Antibody variants against a Rap1a immunity protein domain

The target is a Rap1a immunity protein domain-containing protein from a Gammaproteobacteria bacterium.

Target sequence: MRTALLLISLFFWSVGVDAQERPQVWDYGVKECRSFLAAFDGWESGVESGIAEYLRYRGWLSGLVTGLSLATDMDVLQGVEPDGALRRIRIYCDERPDDDYFTAVMNLMKQLNPPEN

Starting antibody Fv, numbered sequentially along each chain: VH: QVQLVQSGAEVKKPGASVKVSCKASGYTFTSHNIHWVRQAPGQGLEWMGWINPNNGLTNYAQKFQGRVTMTRDTSISTAYMELSRLRSDDTAVYYCARTTLEVRGNFEVYLKYWGQGTLVTVSS VL: DIQMTQSPSSLSASVGDRVTITCRASQSDGNDLNWYQQKPGKAPKLLIYAASKLASGVPSRFSGSGSGTDFTLTISSLQPEDFATYYCQQRSGGKLTFGQGTKVEIK

This is the structural model for those sequences.
């Protein structure tokens, strides 16, 4: 038991140390992909409540992107406009409905800004 | 493949201006900032500033504020650095370098791609 | 403005030696510290980014460590092609600062 606890602790510290400092995610970022998909479908169908909800996801994305672009001095979306970004996030979420929206957004940014090393 | 190709060497007199070009290829020119870094003979690297080619926004090192102008022409994927009122201690190799933003767990910014350098000699 | 101070300014070493170069920033700015190698007549080449991450194609004898204000570049077993000048670089407030450089010479 002590040896297993030490290994688990070291494992968390070597794998999860950077993850332990992950940013607090707020508001729409913590909603699941399935909730985003429902909003997206409602927006495409012209349903008023779906349109309103879609715009909240878009607003959350746009705010995050603005902050990250200021912090990095780079366009983190590489010229992709917010509605285009949400269409790409939709594709990710179709395959991973249990992921949170924040994770889907971050996956898009990883895809648009790959390592060049 | 990403390439930055700079204009050729220049010889200038004190008081003149020089404009160095940096032609980019192999990527979307407007999506990455271009930095200018100079190196006087036998000396270290000195950052001069950057330009965002998408909107023309610049950020200059304070030492060069008022003497440097960074511009770009997006139709030919080319960035420019102009340094005015040259003096002998402006003799240096001038490099352009392109930013990389890498997003994994964090947001890391580095300069992987550099031009070959442009020697500017300022002498009477 | 951030000041970056490298130590030593120069060193002489033999092939096979362990070489350590330090970089001190006047202000803490996270792990956004990069290391570059430069050979005469050539542009700088990225070696290390984010203090400790090895750039692609860089030999594993190079390593980076440190955080906050104190950073270290280590060459575990110096090779003939490693004789060059090394620069640290930090980004703060949208501006870059380079250390003054460390020249590694053959002895």
């Amino acid at each position: 038991m002590r040896t297993a606890l030490l290994l688990i602790s070291l494992f968390f510290w070597s794998v999860g140390v950077d993850a332990q400092e992950r940013p607090q995610v707020w508001d729409y970022g913590v909603k699941e992909c399935r909730s985003f998909l429902a909003a997206f479908d409602g927006w495409e169908s012209g349903v008023e409540s779906g349109i309103a909800e879609y715009l909240r996801y878009r607003g959350w994305l746009s705010g995050l992107v603005t902050g990250l672009s200021l912090a990095t001095d780079m366009d983190v979306l590489q010229g992709v406009e917010p509605d285009g970004a949400l269409r790409r996030i939709r594709i990710y979420c179709d395959e991973r409905p249990d992921d949170d929206y924040f994770t889907a957004v971050m996956n898009l940014m990883k895809q648009l800004n790959p390592p060049e090393n | 493949q990403v390439q930055l190709v700079q204009s050729g060497a220049e010889v200038k007199k004190p008081g003149a201006s020089v404009k160095v070009s940096c032609k980019a290829s192999g990527y979307t020119f407007t999506s990455h900032n271009i930095h200018w870094v100079r190196q006087a003979p036998g000396q270290g690297l000195e950052w001069m500033g950057w330009i965002n080619p998408n909107n023309g926004l610049t950020n200059y090192a304070q030492k060069f504020q008022g003497r440097v102008t960074m511009t770009r022409d997006t139709s030919i994927s080319t960035a420019y650095m102009e340094l005015s009122r040259l003096r002998s201690d402006d003799t240096a190799v001038y490099y352009c370098a392109r930013t990389t933003l890498e997003v994994r767990g964090n947001f890391e910014v580095y300069l992987k791609y550099w031009g070959q350098g442009t020697l500017v000699t300022v002498s009477s | 403005d951030i000041q970056m101070t490298q130590s030593p300014s120069s060193l002489s070493a033999s092939v096979g030696d362990r070489v350590t170069i330090t970089c001190r920033a006047s202000q803490s700015d996270g792990n956004d510290l990069n290391w570059y190698q430069q050979k005469p007549g050539k542009a700088p080449k990225l070696l290390i980014y984010a203090a400790s991450k090895l750039a692609s194609g860089v030999p594993s004898r190079f390593s980076g460590s440190g955080s906050g204000t104190d950073f270290t570049l280590t060459i575990s077993s110096l090779q003939p092609e490693d004789f060059a000048t090394y620069y640290c670089q930090q980004r703060s407030g949208g501006k870059l600062t380079f250390g003054q450089g460390t020249k590694v010479e053959i002895k």

All structures and effects on binding described here are computed predictions, not measurements.

1. What do heavy-chain G105P and N106G do to the starting design, the first baseline? Neither Gly105 nor Asn106, both in CDR-H3, steadily touches the target. The pair is computed to be unfavorable, and no reliable binding pose emerges. Proline restricts the backbone while glycine loosens it, so the loop's shape may be disturbed.

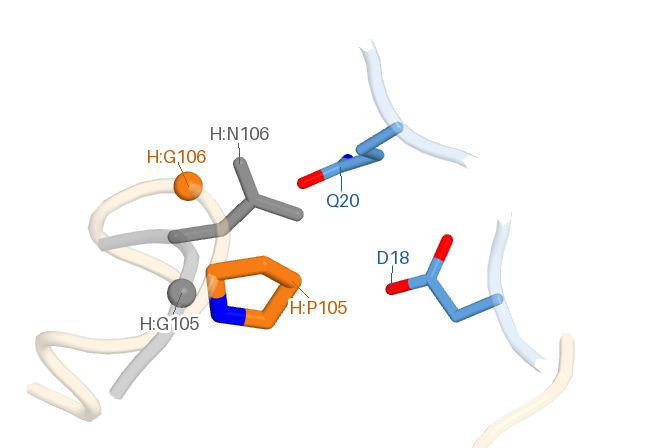
Heavy-chain G105P and N106G with target Asp18 and Gln20; old side chains are gray, new ones orange and target residues blue. Here and below, any dashes link polar atoms that lie close in one sampled model; the text follows the consensus of the predictions, so the two can differ.

2. How does heavy-chain V103Q fare with light-chain A55N? Val103 rests against target Met109, Lys110 and Asn113 and makes a backbone hydrogen bond with Asn113, while Ala55 grazes target Asn117. The predicted effect is strongly negative, and the antibody cannot be placed with confidence. A longer, polar glutamine may suit valine's niche poorly, though A55N could contribute.

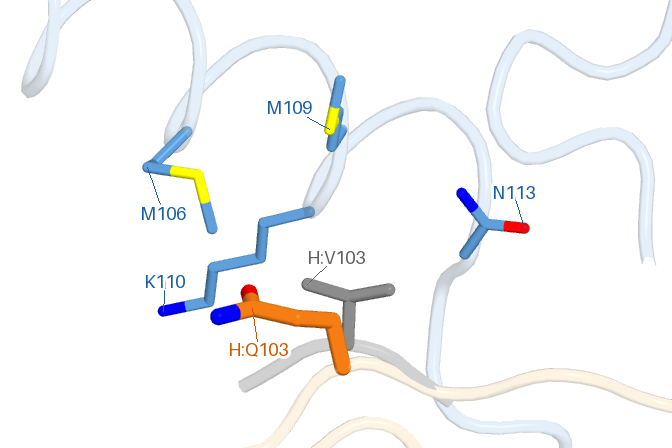
Heavy-chain V103Q with target Met106, Met109, Lys110 and Asn113.

3. What about heavy-chain R104S alone? Arg104 lies against target Pro115. This variant is expected to be a stronger binder and becomes the baseline. Serine makes no lasting contact, so the contacts do not explain the gain. Removing a long, positive side chain near target Lys110 may help.

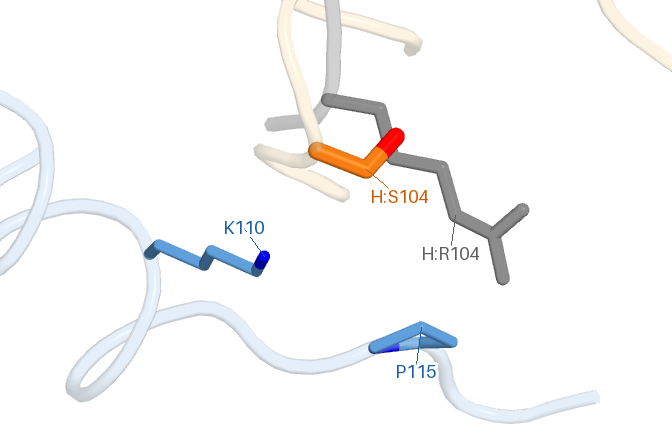
Heavy-chain R104S with target Lys110 and Pro115.

4. What follows from heavy-chain T100S and Y113F with light-chain S56Y and G94H? Thr100 and Tyr113 both touch target Glu116, Thr100 through a hydrogen bond as well. Ser56 meets target Asn117, and Gly94 brushes target Asp73. The variant is superior by the score, and all four mutations carry forward. Ser100 keeps the hydrogen bond, Phe113 and Tyr56 keep their partners, and heavy-chain Lys112 stops packing against Glu116. His94 now touches and hydrogen-bonds to Asp73, a plausible benefit that is not tested separately.

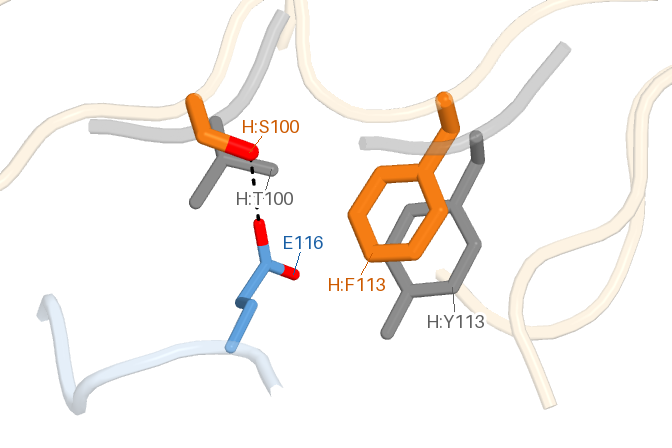
Heavy-chain T100S and Y113F with target Glu116.

5. What happens with heavy-chain S100K and L101H plus light-chain S52Q and Y56L? Ser100 hydrogen-bonds to target Glu116, and Leu101 nestles among target Thr72, Met74, Val76 and Asn113. Tyr56 touches target Asn117, while Ser52 has no regular partner. The combination is computed to be very unfavorable, with no dependable pose. Polar histidine in leucine's largely hydrophobic site is one suspect among the four.

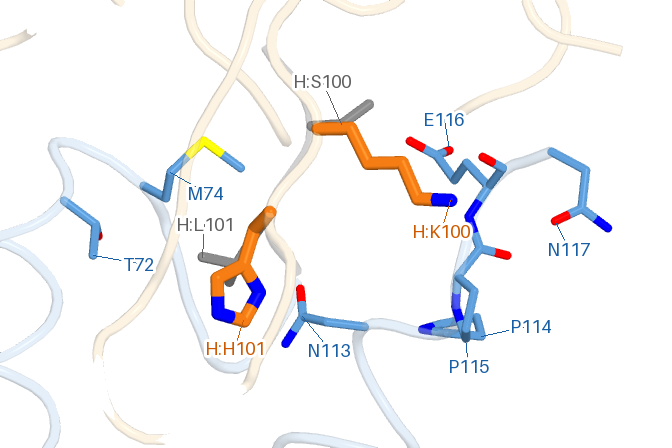
Heavy-chain L101H and S100K, laid onto the baseline pose, with target Thr72, Met74, Asn113 and Glu116.

6. How do heavy-chain E102M, S104Y and G105I work with light-chain Y56F? Glu102 and Ser104 only skim target Pro115 and Lys110, respectively. Gly105 has no steady contact, and Tyr56 rests on target Asn117. A much weaker binder is expected, and its placement is uncertain. Added hydrophobic bulk at the tip of CDR-H3 may crowd or reshape the loop.

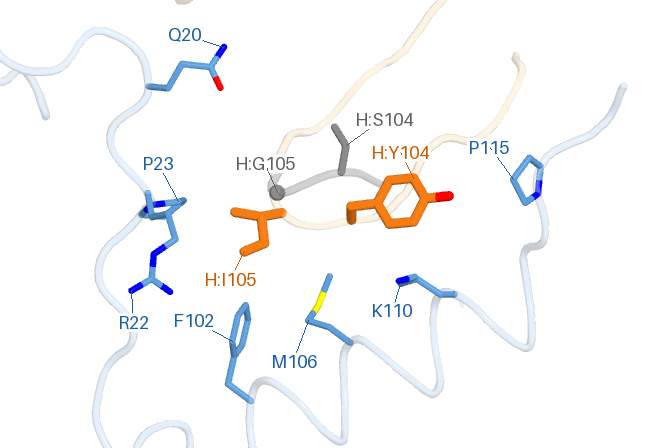
Heavy-chain S104Y and G105I with target residues including Met106, Lys110 and Pro115.

7. What comes of heavy-chain L101T and F107V? Leu101 contacts target Thr72, Met74, Val76 and Asn113, and Phe107 covers target Leu68, Val76, Met106 and Met109. The variant is far inferior by the score. Thr101 retains only Asn113, and Val107 reaches just Leu68 and Thr72. Light-chain His94 picks up target Leu70, but light-chain Arg91 loses its salt bridge to target Asp73. The smaller side chains probably leave the hydrophobic patch underfilled.

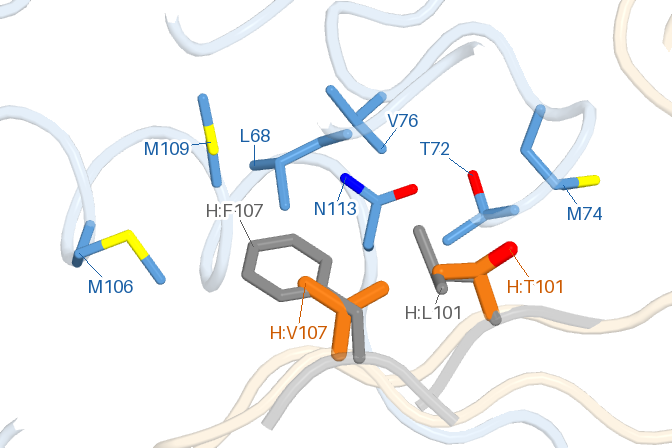
Heavy-chain F107V and L101T with target Leu68, Thr72, Met74, Val76, Met106, Met109 and Asn113.

8. What is the effect of heavy-chain T99V and S100Y? Thr99 sits against target Met74, and Ser100 hydrogen-bonds to target Glu116. The predicted effect is sharply negative. Val99 only grazes target Thr72 and Asp73, and Tyr100 touches Glu116 without the hydrogen bond. The antibody shifts, gaining backbone bonds through CDR-H1 but pulling heavy-chain Trp50 off Asp73. Tyrosine may be too large for a spot that accepts serine or threonine.

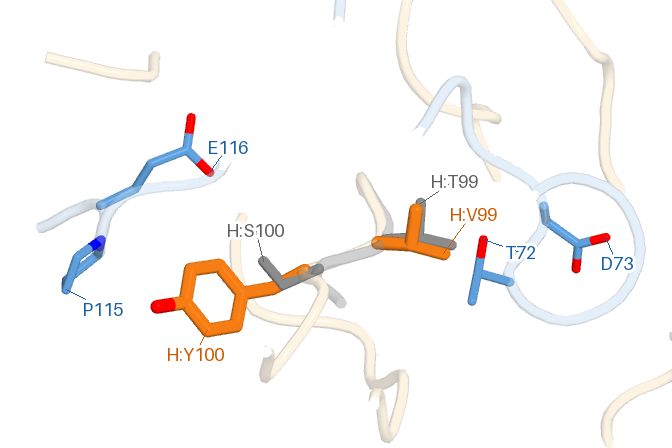
Heavy-chain S100Y and T99V with target Thr72, Asp73, Pro115 and Glu116, the old binder laid onto the new pose.

9. Where do heavy-chain G105N and F113L lead? Gly105 makes no steady contact, and Phe113 leans on target Glu116. The predicted effect is about neutral, so the baseline stays. Asn105 brushes target Lys110 and Leu113 loses touch with the target, while heavy-chain Lys112 gains hydrogen bonds to the backbone of target Glu116 and Asn117. These changes may offset each other, and neither original residue appears indispensable.

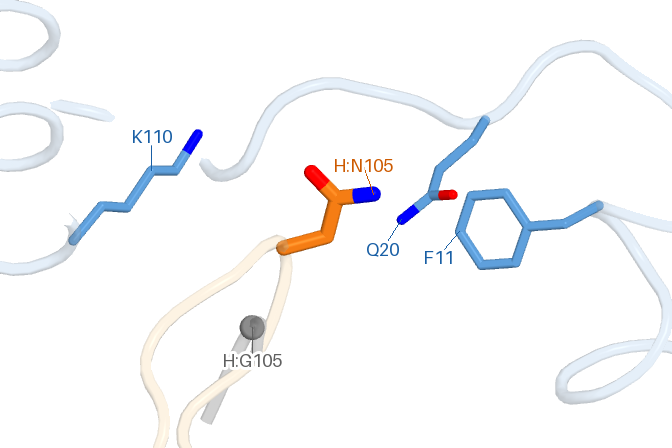
Heavy-chain G105N with target Phe11, Gln20 and Lys110.

10. What do heavy-chain L101R and V103K bring? Leu101 packs against target Thr72, Met74, Val76 and Asn113, and Val103 against target Met109, Lys110 and Asn113. The pair is computed to be highly unfavorable. In a shifted pose, Arg101 keeps Thr72 and Met74 and bonds to the Asn113 backbone, but Lys103 leaves valine's site and merely skims target Pro115. Long, charged side chains likely suit this partly hydrophobic surface poorly, especially beside Lys110.

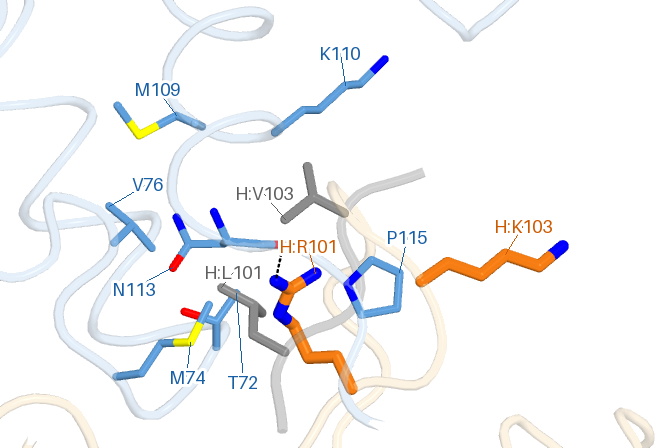
Heavy-chain L101R and V103K with target Thr72, Met74, Val76, Met109, Lys110, Asn113 and Pro115.

11. How about heavy-chain N33F, R98Y and T99P with light-chain S52R? Asn33 hydrogen-bonds to the backbone of target Asp73, Arg98 forms a salt bridge with target Glu116, and Thr99 touches target Met74. Ser52 has no consistent contact. The variant is expected to be a far weaker binder, and the prediction settles on no convincing pose. Phenylalanine and tyrosine cannot reproduce the original polar links, and proline may distort the base of CDR-H3.

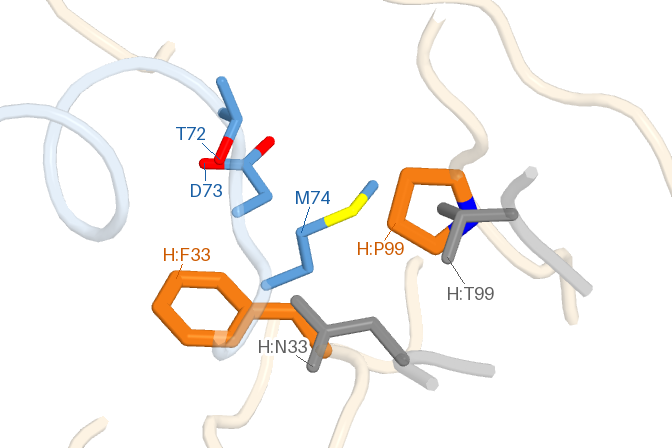
Heavy-chain N33F and T99P with target Thr72, Asp73 and Met74.

12. What results from heavy-chain S31L and light-chain Y56S? In the baseline, Ser31 of CDR-H1 hydrogen-bonds to target Gln78, and Tyr56 touches target Asn117. The predicted effect is positive, making this the new baseline. Leu31 packs against Gln78, and the restored Ser56 still meets Asn117. Heavy-chain Tyr110 gains a hydrogen bond to the target's Glu116 backbone, while heavy-chain Val109 leaves target Thr72. Leucine's larger surface may help, but either mutation could be responsible.

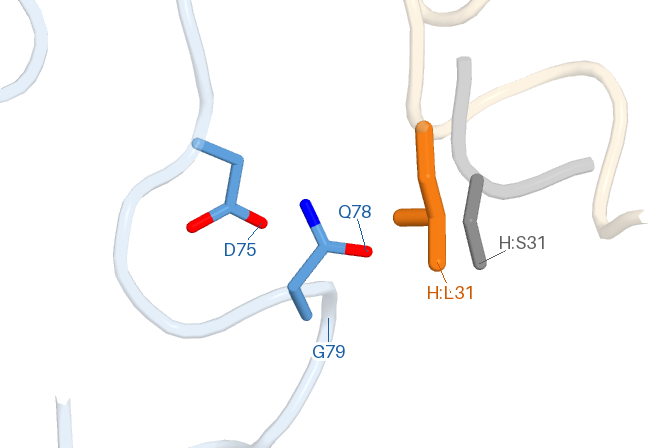
Heavy-chain S31L with target Asp75, Gln78 and Gly79.

13. What do heavy-chain G105P and N106G do on this baseline? Gly105 and Asn106 still lack steady target contacts. The variant is markedly inferior by the score. The new residues find no partners either, but the pose moves: heavy-chain Leu31 gains target Asp75, while heavy-chain Trp50 and Thr99 lose target Asp73 and Met74. As in the first variant, altered loop geometry is a likely cause.

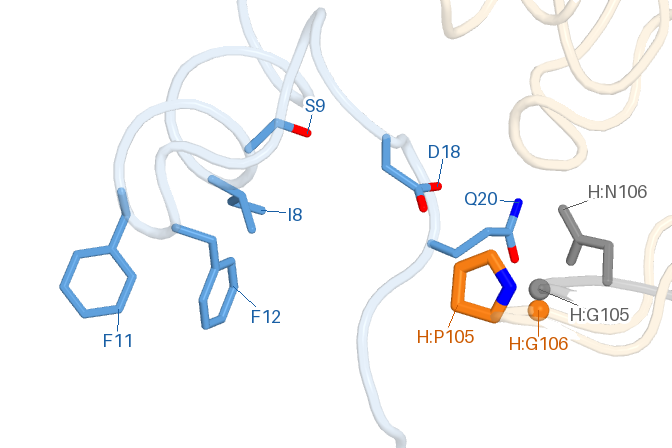
Heavy-chain N106G and G105P with target Phe11, Phe12, Asp18 and Gln20.

14. How does heavy-chain K112S combine with light-chain G30S? Lys112 lies against target Asn117, and Gly30 in CDR-L1 has no stable contact. The pair is computed to be favorable and enters the baseline. Ser112 hydrogen-bonds to the backbone of target Glu116, while Ser30 remains without a partner. Light-chain Ala55 now packs against Asn117, and light-chain Ser56 trades its packing there for a backbone hydrogen bond. The shorter Ser112 may let the target's tail settle closer, though G30S could also matter.

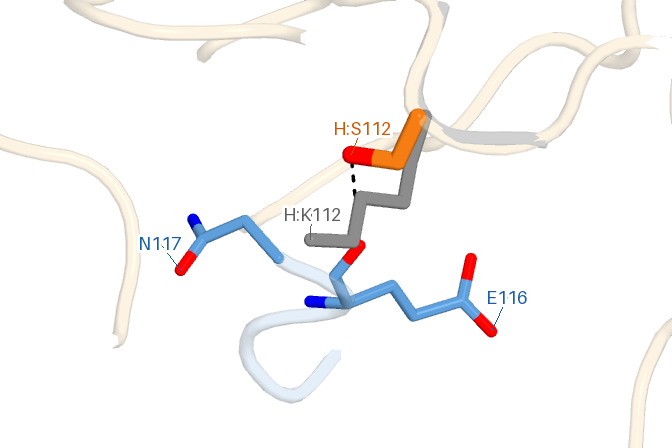
Heavy-chain K112S with target Glu116 and Asn117.

15. What happens with heavy-chain R98F and T99E? Arg98 pairs with the charge of target Glu116, and Thr99 contacts target Met74. A much weaker binder is expected, with no trustworthy pose. Phenylalanine cannot form the salt bridge, and glutamate adds negative charge near an already acidic surface, so both may contribute.

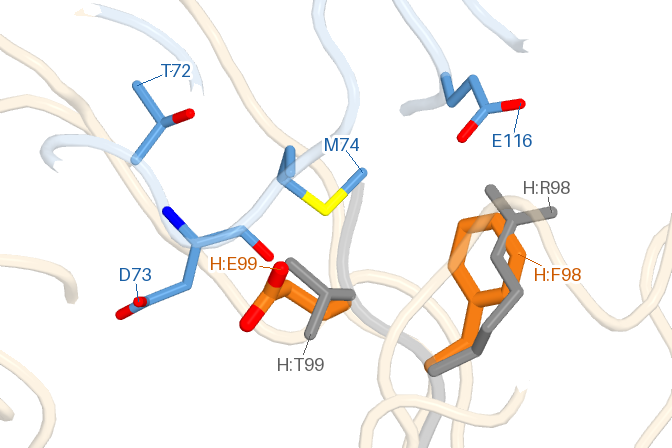
Heavy-chain T99E and R98F, laid onto the baseline pose, with target Thr72, Asp73, Met74 and Glu116.

16. What does heavy-chain R98Y do by itself? Arg98 holds the salt bridge to target Glu116. The predicted effect is negative, and the baseline stands. Tyr98 hardly reaches Glu116, and heavy-chain Glu102 and Tyr110 lose their hydrogen bonds to target Asn117, although heavy-chain Asn33 picks up target Met74. This suggests that the salt bridge helps position the tail for its other partners.

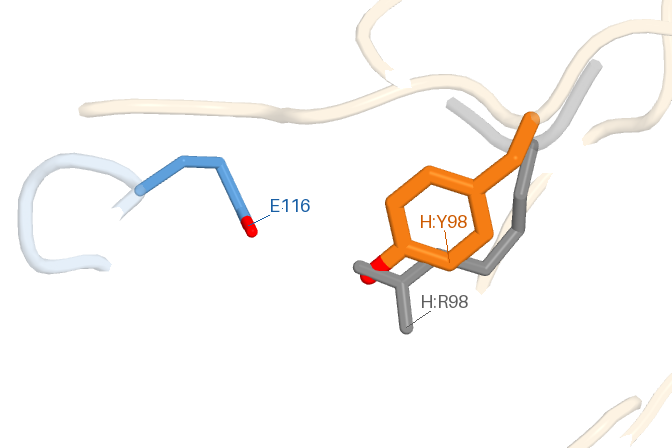
Heavy-chain R98Y with target Glu116.

The best design is variant 14, which is far superior to the start by the score and has a confidently predicted interface. It carries heavy-chain S31L, T100S, R104S, K112S and Y113F with light-chain G30S and G94H.

Final sequence: VH: QVQLVQSGAEVKKPGASVKVSCKASGYTFTLHNIHWVRQAPGQGLEWMGWINPNNGLTNYAQKFQGRVTMTRDTSISTAYMELSRLRSDDTAVYYCARTSLEVSGNFEVYLSFWGQGTLVTVSS VL: DIQMTQSPSSLSASVGDRVTITCRASQSDSNDLNWYQQKPGKAPKLLIYAASKLASGVPSRFSGSGSGTDFTLTISSLQPEDFATYYCQQRSGHKLTFGQGTKVEIK

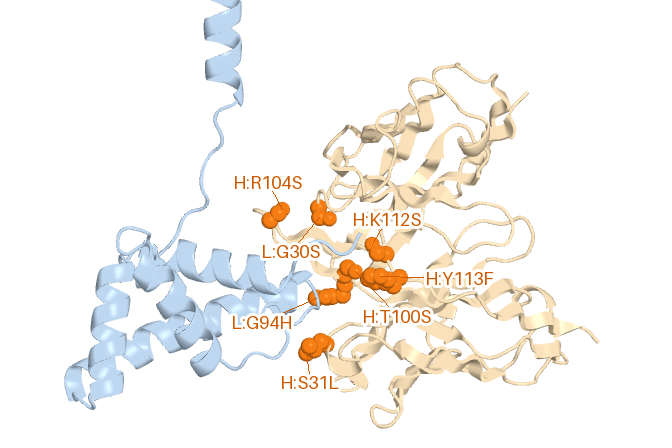
The final complex, with the target pale blue, the binder pale orange and side chains that differ from the start as orange spheres.

What does this target want from a binder? The predictions favor hydrophobic side chains at heavy-chain Leu101, Val103 and Phe107, covering the patch around target Leu68, Thr72, Met74, Val76, Met106 and Met109. Variants with smaller, polar or charged replacements there all fare poorly, though each carries more than one mutation.

At the target's Glu116–Asn117 tail, the predictions favor a positive charge at heavy-chain Arg98, small hydroxyl side chains at heavy-chain positions 100 and 112, and hydrogen bonds from heavy-chain Glu102 and Tyr110. Around target Asp73 and Met74, they favor keeping heavy-chain Asn33, Trp50 and Thr99, with light-chain His94 as an added hydrogen-bond partner. Serine is preferred to arginine at heavy-chain position 104. The changes to avoid are losing the Arg98 salt bridge, loading the CDR-H3 tip with hydrophobic bulk, and placing proline and glycine together at heavy-chain positions 105 and 106.